# Designing a nanobody against a Nitrospira DUF2489 domain-containing protein

Target, the DUF2489 domain-containing protein from Nitrospira: MSLPDIIKARKLAELRTVATAMIEDRMHLVEGTRKINRLRFEIDEPGHEVFNAIIAFEDDTEAFPIGKLRAEYEPNHLKRLDDKMNKLIDDCKPDILAACQEILRTFPKGGEV

Starting nanobody, numbered sequentially along its chain: QVQLVETGGGLVQTGGSLRLSCKASGRNIRNLAMGWFRQAPGKERDFVAKIGWSGRITTYADSVKGRFTISRDNASNMVYLLMNNLKPEDTAVYYCAARSFGRSGGYSPEDFDYWGQGTQVTVSS

Predicted starting complex, target first:
Amino acid sequence: MSLPDIIKARKLAELRTVATAMIEDRMHLVEGTRKINRLRFEIDEPGHEVFNAIIAFEDDTEAFPIGKLRAEYEPNHLKRLDDKMNKLIDDCKPDILAACQEILRTFPKGGEV
Amino acid sequence: QVQLVETGGGLVQTGGSLRLSCKASGRNIRNLAMGWFRQAPGKERDFVAKIGWSGRITTYADSVKGRFTISRDNASNMVYLLMNNLKPEDTAVYYCAARSFGRSGGYSPEDFDYWGQGTQVTVSS
Repeated sequence: MSLPDIIKARKLAELRTVATAMIEDRMHLVEGTRKINRLRFEIDEPGHEVFNAIIAFEDDTEAFPIGKLRAEYEPNHLKRLDDKMNKLIDDCKPDILAACQEILRTFPKGGEV
Repeated sequence: QVQLVETGGGLVQTGGSLRLSCKASGRNIRNLAMGWFRQAPGKERDFVAKIGWSGRITTYADSVKGRFTISRDNASNMVYLLMNNLKPEDTAVYYCAARSFGRSGGYSPEDFDYWGQGTQVTVSS
């Protein structure tokens, strides 16, 4: 197995790990969406239709601060953004989790069936 | 391929209301960001409103904020623009527009890939 094949297999495993963590409520949905949006390029499948809901949700949520960037926001403004983001997450969660399940079906562990 | 067809334009008095509709075909709009633009005679095509996938993230031009409401119905493949308290300066050809998600959303016509033929809105004094 070549080094590029090993790297792609590792990224596919990471994709499955992120999707699973989102389904199991162990990863914030916006955080997981941004990770999957990067990973679709790293596995050389950026246009696969299984990612369509992830891409659309990332576009809807791109303006919400997560991680270290949150420290740059005025607290009342950040609270208003969080309220809007959380309501959006609640509304979209069934569709995003369904997309995560389709990702797991589309990119299963190699050689296992 | 997406084909967009606008309807609902017409002549209305100042202070009146119209509801524009945009029927999409060829592709499910669930995967598209949708918007409305307008072009008055002798002017460039100007942004009016944009709506994201969820239907909850909307953006409006300052000149229409509070008077116009964009909405989408993904099940019927429709986008709407409800226009209230219309003014003569709202007179224009109104265009429905779409783009694929995953591109950072500007408000310029250059950011949109698919366009309808337009529907005329005329607001009389």

All structures and binding outcomes here are predicted from modelled interfaces rather than measured.

## Mutant 1

Binder R56 forms a salt bridge with target D91 and touches L88, while binder I57 rests against target D60 and L88. What follows from R to K at position 56 together with I to L at position 57?

Result: The pair is predicted to be damaging, so the starting nanobody remains the parent sequence. The mutant cannot be placed reliably on the target. Charge and hydrophobicity are conserved, which suggests that shape matters at one or both positions.

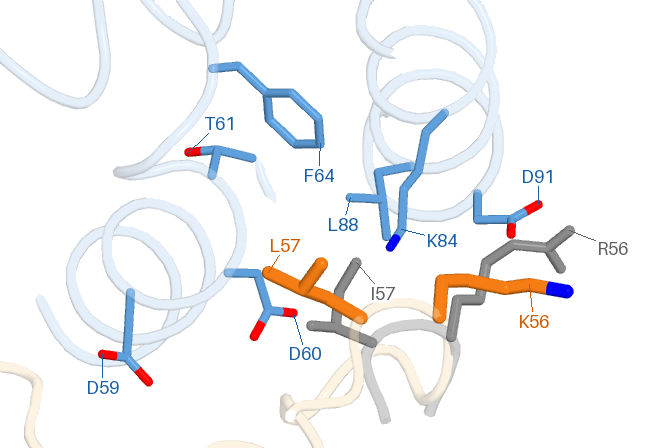
R to K at position 56 and I to L at position 57 near target D60, L88 and D91, with old side chains gray, new ones orange and target residues blue. Each close-up shows one of several predicted models, with close polar atoms joined by dashes; the discussion ignores those that don't recur across predictions.

## Mutant 2

Binder S54 hydrogen-bonds to target D60 through both backbone and side chain. How does S to A at position 54 fare?

Result: It underperforms in silico, with no dependable bound structure. Alanine lacks the hydroxyl, so losing the side-chain bond to D60 is the likely cost.

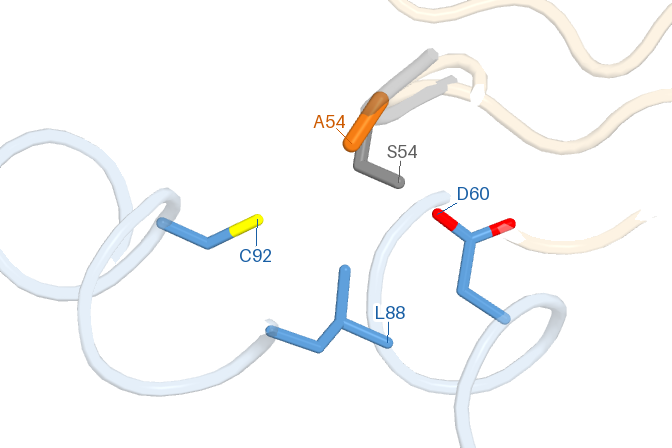
S to A at position 54, beside target D60, L88 and C92.

## Mutant 3

Binder R30 makes a salt bridge with target D95. What does R to Y at position 30 do?

Result: The mutation is expected to reduce affinity. Its binding geometry is uncertain, but neutral tyrosine cannot pair charges with D95, which probably explains the loss.

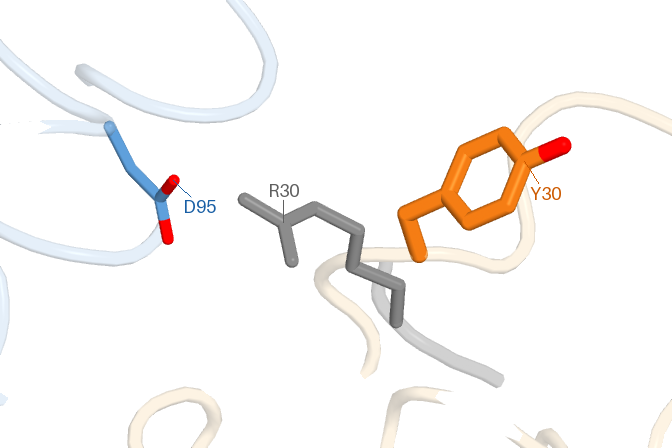
R to Y at position 30, with target D95.

## Mutant 4

Binder F101, in CDR3, lies against target I55, A56 and D59. What is the effect of F to M at position 101?

Result: The modelled interface deteriorates. No trustworthy arrangement of the complex emerges, so contacts cannot explain why methionine suits this site less well.

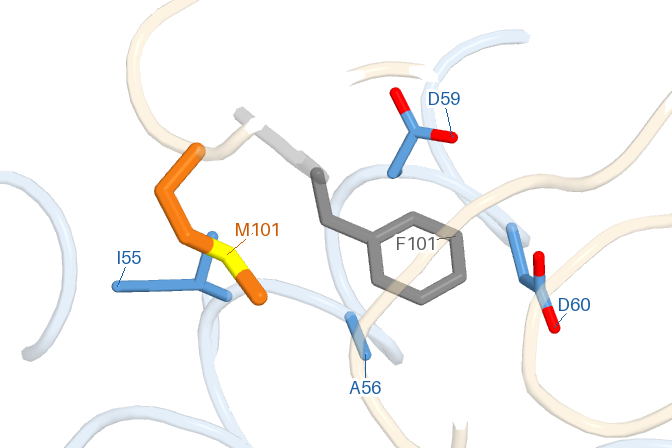
F to M at position 101, overlaid on the parent sequence's pose near target I55, A56, D59 and D60.

## Mutant 5

Binder I57 touches target D60 and L88. How does I to Q at position 57 compare?

Result: Glutamine is predicted to be damaging, and the nanobody's placement becomes uncertain. A flexible polar side chain may be a poorer neighbour for hydrophobic L88 than isoleucine is.

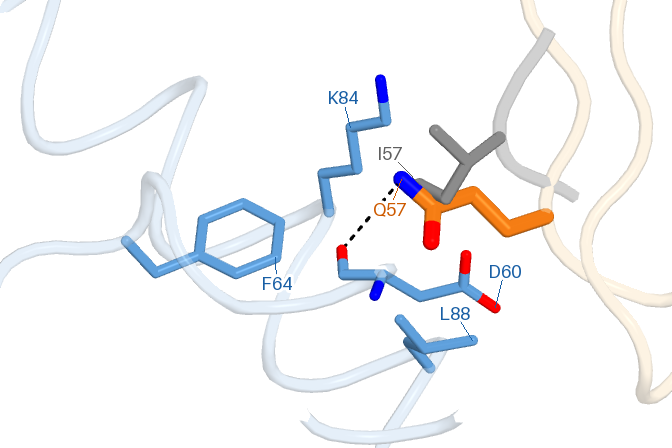
I to Q at position 57, among target D60, F64, K84 and L88.

## Mutant 6

Binder R30 pairs with the carboxylate of target D95. What happens with R to M at position 30?

Result: Predicted affinity falls, and the parent sequence stays as it is. The mutant has no well-defined binding mode. Methionine is long and flexible but, like tyrosine, uncharged, suggesting that arginine's charge is what counts.

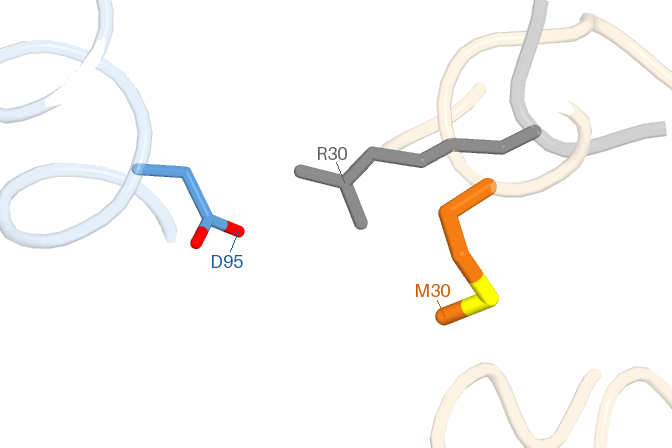
R to M at position 30, next to target D95.

## Mutant 7

In CDR1, binder N31 touches target N52, while binder L32 has no lasting contact with the target. What comes of N to F at position 31 plus L to R at position 32?

Result: The pair is predicted to be advantageous, and both mutations enter the parent sequence. F31 lies against target A53 and D95, while R32 finds no steady partner. Salt bridges appear from binder R27 to target E49 and from binder R99 to target D59. Binder F101 leaves target A56 and D59 and gains N52. The new ring may cover more helical surface and reseat the loops, but this comparison cannot divide credit between the mutations.

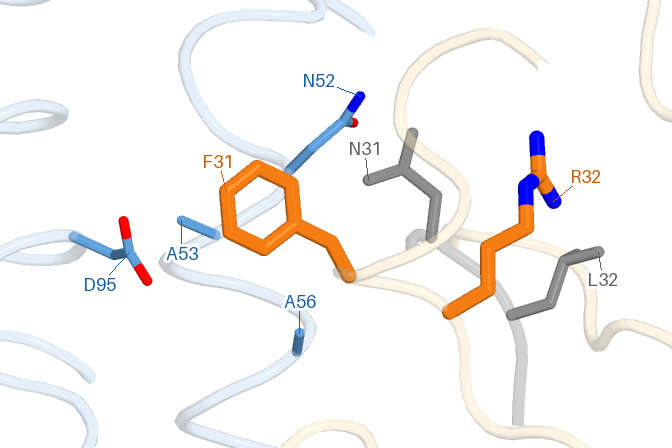
N to F at position 31 and L to R at position 32, with target N52, A53, A56 and D95.

## Mutant 8

Binder F112, in CDR3, makes no sustained contact with the target. What does F to Y at position 112 bring?

Result: The modelled interface improves, and Y112 is carried forward. Tyrosine has no regular target contact either, but binder F31 now also reaches target N52. An indirect effect on loop positioning is possible, though the contacts do not establish one.

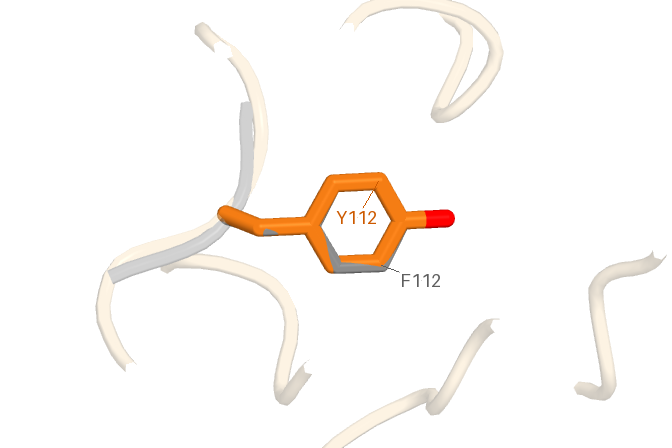
F to Y at position 112, with no target residue near enough to draw.

## Mutant 9

Binder F31 now sits against target N52, A53 and D95. How does F to L at position 31 perform?

Result: This mutant underperforms the parent sequence in silico. L31 keeps N52 and A53 but misses D95, and binder F101 loses target I55. Leucine is hydrophobic, but seems too small to span the surface that the ring covers.

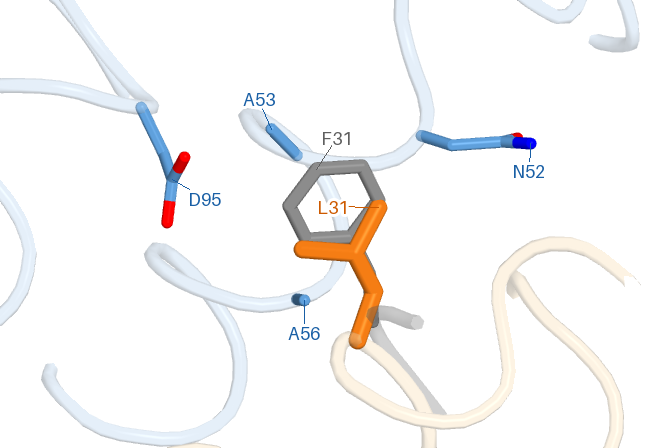
F to L at position 31, facing target N52, A53, A56 and D95.

## Mutant 10

In the parent sequence, F31 contacts target N52, A53 and D95, and binder I57 contacts target D60. What if F to L at position 31 is combined with I to L at position 57?

Result: The combination is expected to reduce affinity greatly. L31 again loses D95, while L57 still touches D60. Binder S54 loses its hydrogen bonds to D60, and binder W53 gains bonds to D60 and the backbone of target A56. Since L31 alone costs less, the altered branching at position 57 probably adds harm by disturbing CDR2.

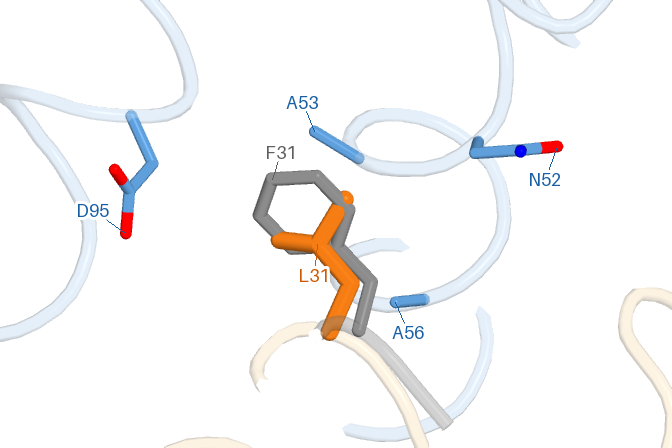
F to L at position 31 in the double mutant, near target N52, A53, A56 and D95.

## Mutant 11

Binder S54 is hydrogen-bonded to target D60, whereas binder R103 has no consistent target partner. What is the outcome of S to N at position 54 with R to S at position 103?

Result: The modelled interface deteriorates sharply. N54 touches target C92 but forms neither of serine's bonds, and S103 only grazes target D59. Binder W53 now bonds to D60 through its side chain instead of its backbone. The larger asparagine plausibly upsets this polar network, although position 103 may share the blame.

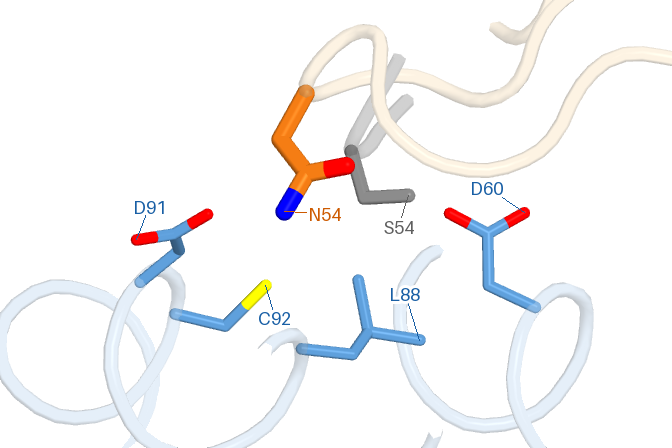
S to N at position 54, with target D60, L88, D91 and C92.

## Mutant 12

Binder W53 nestles among target A56, F57, C92, D95 and I96, and its backbone hydrogen-bonds to target D60. What follows from W to L at position 53?

Result: Leucine is predicted to be damaging. It retains A56, F57, C92 and the backbone bond but no longer reaches D95 or I96. Binder S54 also loses its side-chain bond to D60, and binder F101 loses target I55. The broad indole ring probably fills this largely nonpolar site more completely.

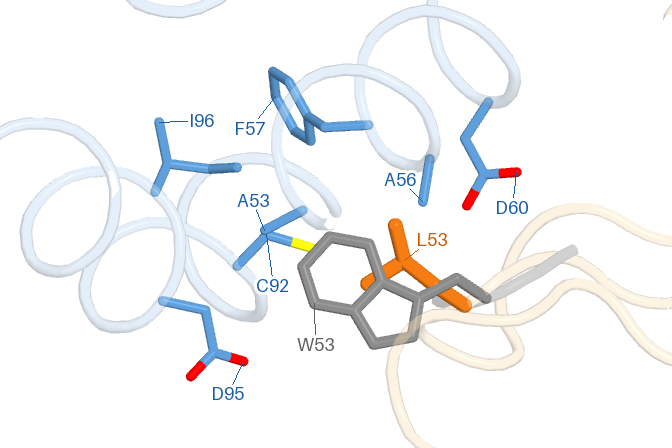
W to L at position 53, amid target A56, F57, D60, C92, D95 and I96.

## Mutant 13

The backbone and hydroxyl of binder S54 both engage target D60. How does S to D at position 54 turn out?

Result: Predicted affinity drops steeply, and no reliable complex is obtained. Aspartate would bring a negative charge close to target D60 and D91, making repulsion a likely cause.

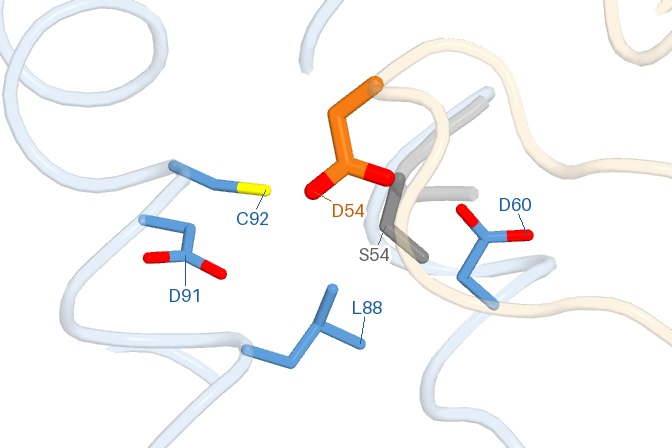
S to D at position 54, beside target D60, L88, D91 and C92.

## Mutant 14

The ring of binder F31 covers target N52, A53 and D95. What does F to S at position 31 do?

Result: Serine underperforms by a wide margin in silico, leaving the binding mode unresolved. Together with the milder loss for leucine, this suggests that the site rewards a large nonpolar surface.

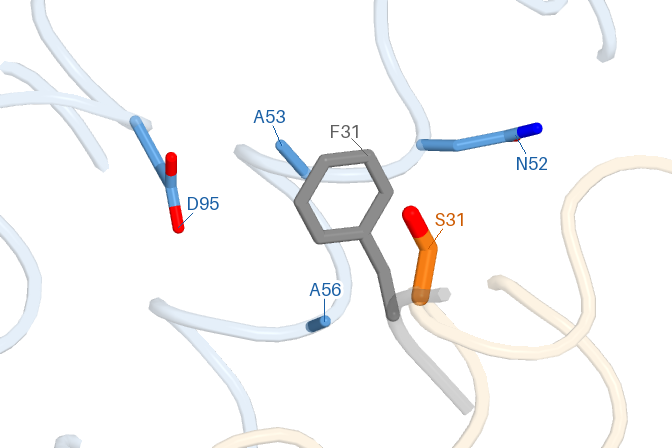
F to S at position 31, opposite target N52, A53, A56 and D95.

## Mutant 15

Binder W53 contacts target A56, F57, C92 and I96, as well as the acidic D60 and D95. What is the effect of W to R at position 53?

Result: Arginine is predicted to be severely damaging, and the nanobody has no convincing placement. Despite the nearby acids, burying a charge against nonpolar residues is probably costly, as is losing the ring.

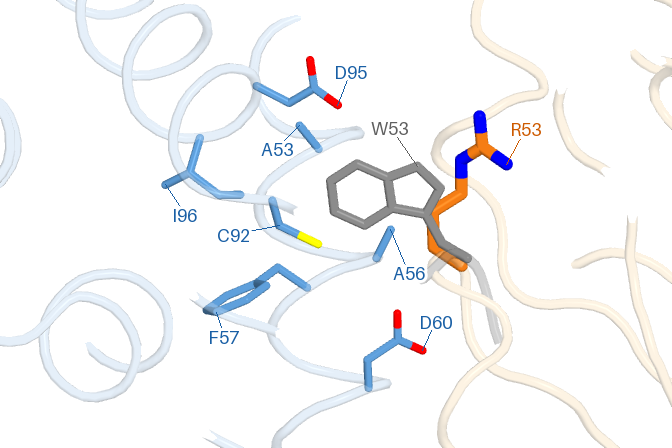
W to R at position 53, with target A56, F57, D60, C92, D95 and I96.

## Mutant 16

Binder R30 holds its salt bridge to target D95, and binder G52 just brushes target D60. What comes of R to M at position 30 alongside G to F at position 52?

Result: Together they are expected to reduce affinity. M30 makes no stable target contact, while F52 presses against target D59 and D60. Binder F31 loses D95 and binder I57 loses D60, though binder R27 adds packing against target E49. The missing salt bridge and crowding by the new ring could both contribute.

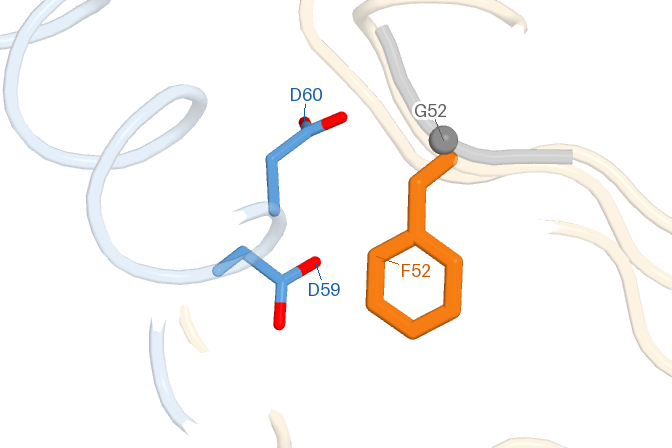
G to F at position 52, next to target D59 and D60.

## Mutant 17

Binder F101 currently rests on target N52 and I55. How does F to Q at position 101 fare?

Result: The mutation is expected to enhance affinity, and Q101 joins the parent sequence. It keeps N52 and gives up I55, so contacts alone do not explain the gain. An amide may suit the polar surroundings of N52 better than a hydrophobic group. Methionine is not directly comparable, because mutant 4 has a different parent sequence.

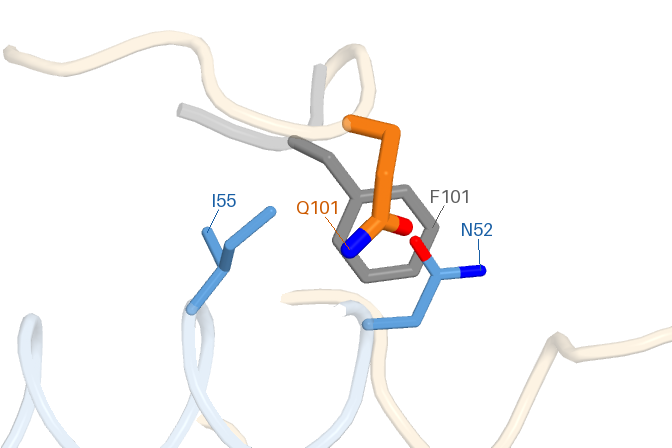
F to Q at position 101, near target N52 and I55.

## Mutant 18

Binder G52 makes only glancing contact with target D60. What happens with G to V at position 52?

Result: The modelled interface deteriorates markedly, and glycine is retained. V52 leans on D60 and binder Q101 gains target I55, but the salt bridge from binder R27 to target E49 disappears. Binder W53 also loses target I96, and binder S54 loses target L88. A side chain here probably pushes CDR2 out of position.

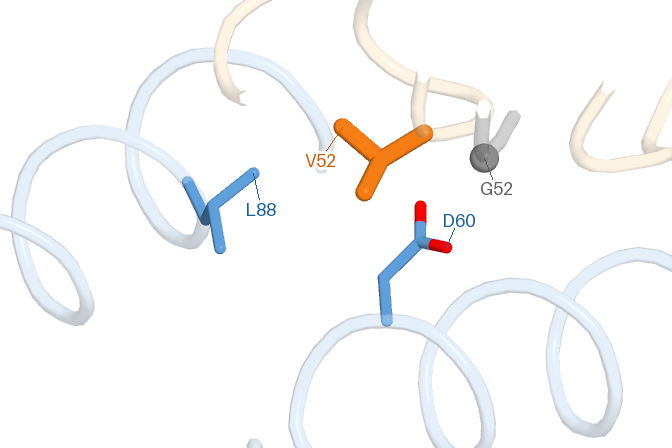
G to V at position 52, with target D60 and L88.

## What this target wants from a binder

The best design is mutant 17, which far outperforms the starting nanobody in silico and has a confidently predicted interface. It carries N to F at position 31, L to R at position 32, F to Q at position 101 and F to Y at position 112.

Final sequence: QVQLVETGGGLVQTGGSLRLSCKASGRNIRFRAMGWFRQAPGKERDFVAKIGWSGRITTYADSVKGRFTISRDNASNMVYLLMNNLKPEDTAVYYCAARSQGRSGGYSPEDYDYWGQGTQVTVSS

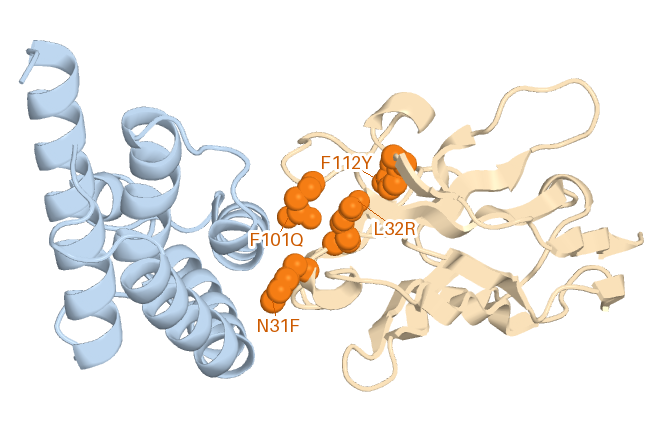
The final complex, with the target pale blue, the binder pale orange and side chains that differ from the start as orange spheres.

On this helical, acid-rich surface, the predictions favor keeping the binder's CDR2 intact. That means tiny G52, a large aromatic W53 in the nonpolar site around target F57, and the small hydroxyl of S54 bonded to target D60. Beside them, binder R56 pairs with target D91, and branched, hydrophobic I57 meets target D60 and L88.

Beyond CDR2, they favor an aromatic ring at binder position 31 and a positive charge at position 30, facing target D95. Binder R27 and R99 add salt bridges to target E49 and D59, though neither is tested by mutation. Polar Q101 and Y112 are preferred to phenylalanine for less clear reasons, and R32 is never assessed alone.

The predictions argue against bulk at binder position 52, smaller side chains at 31 or 53, a charge at 53 or 54, and a neutral residue at 30. Even conservative swaps within CDR2 can weaken the modelled interface.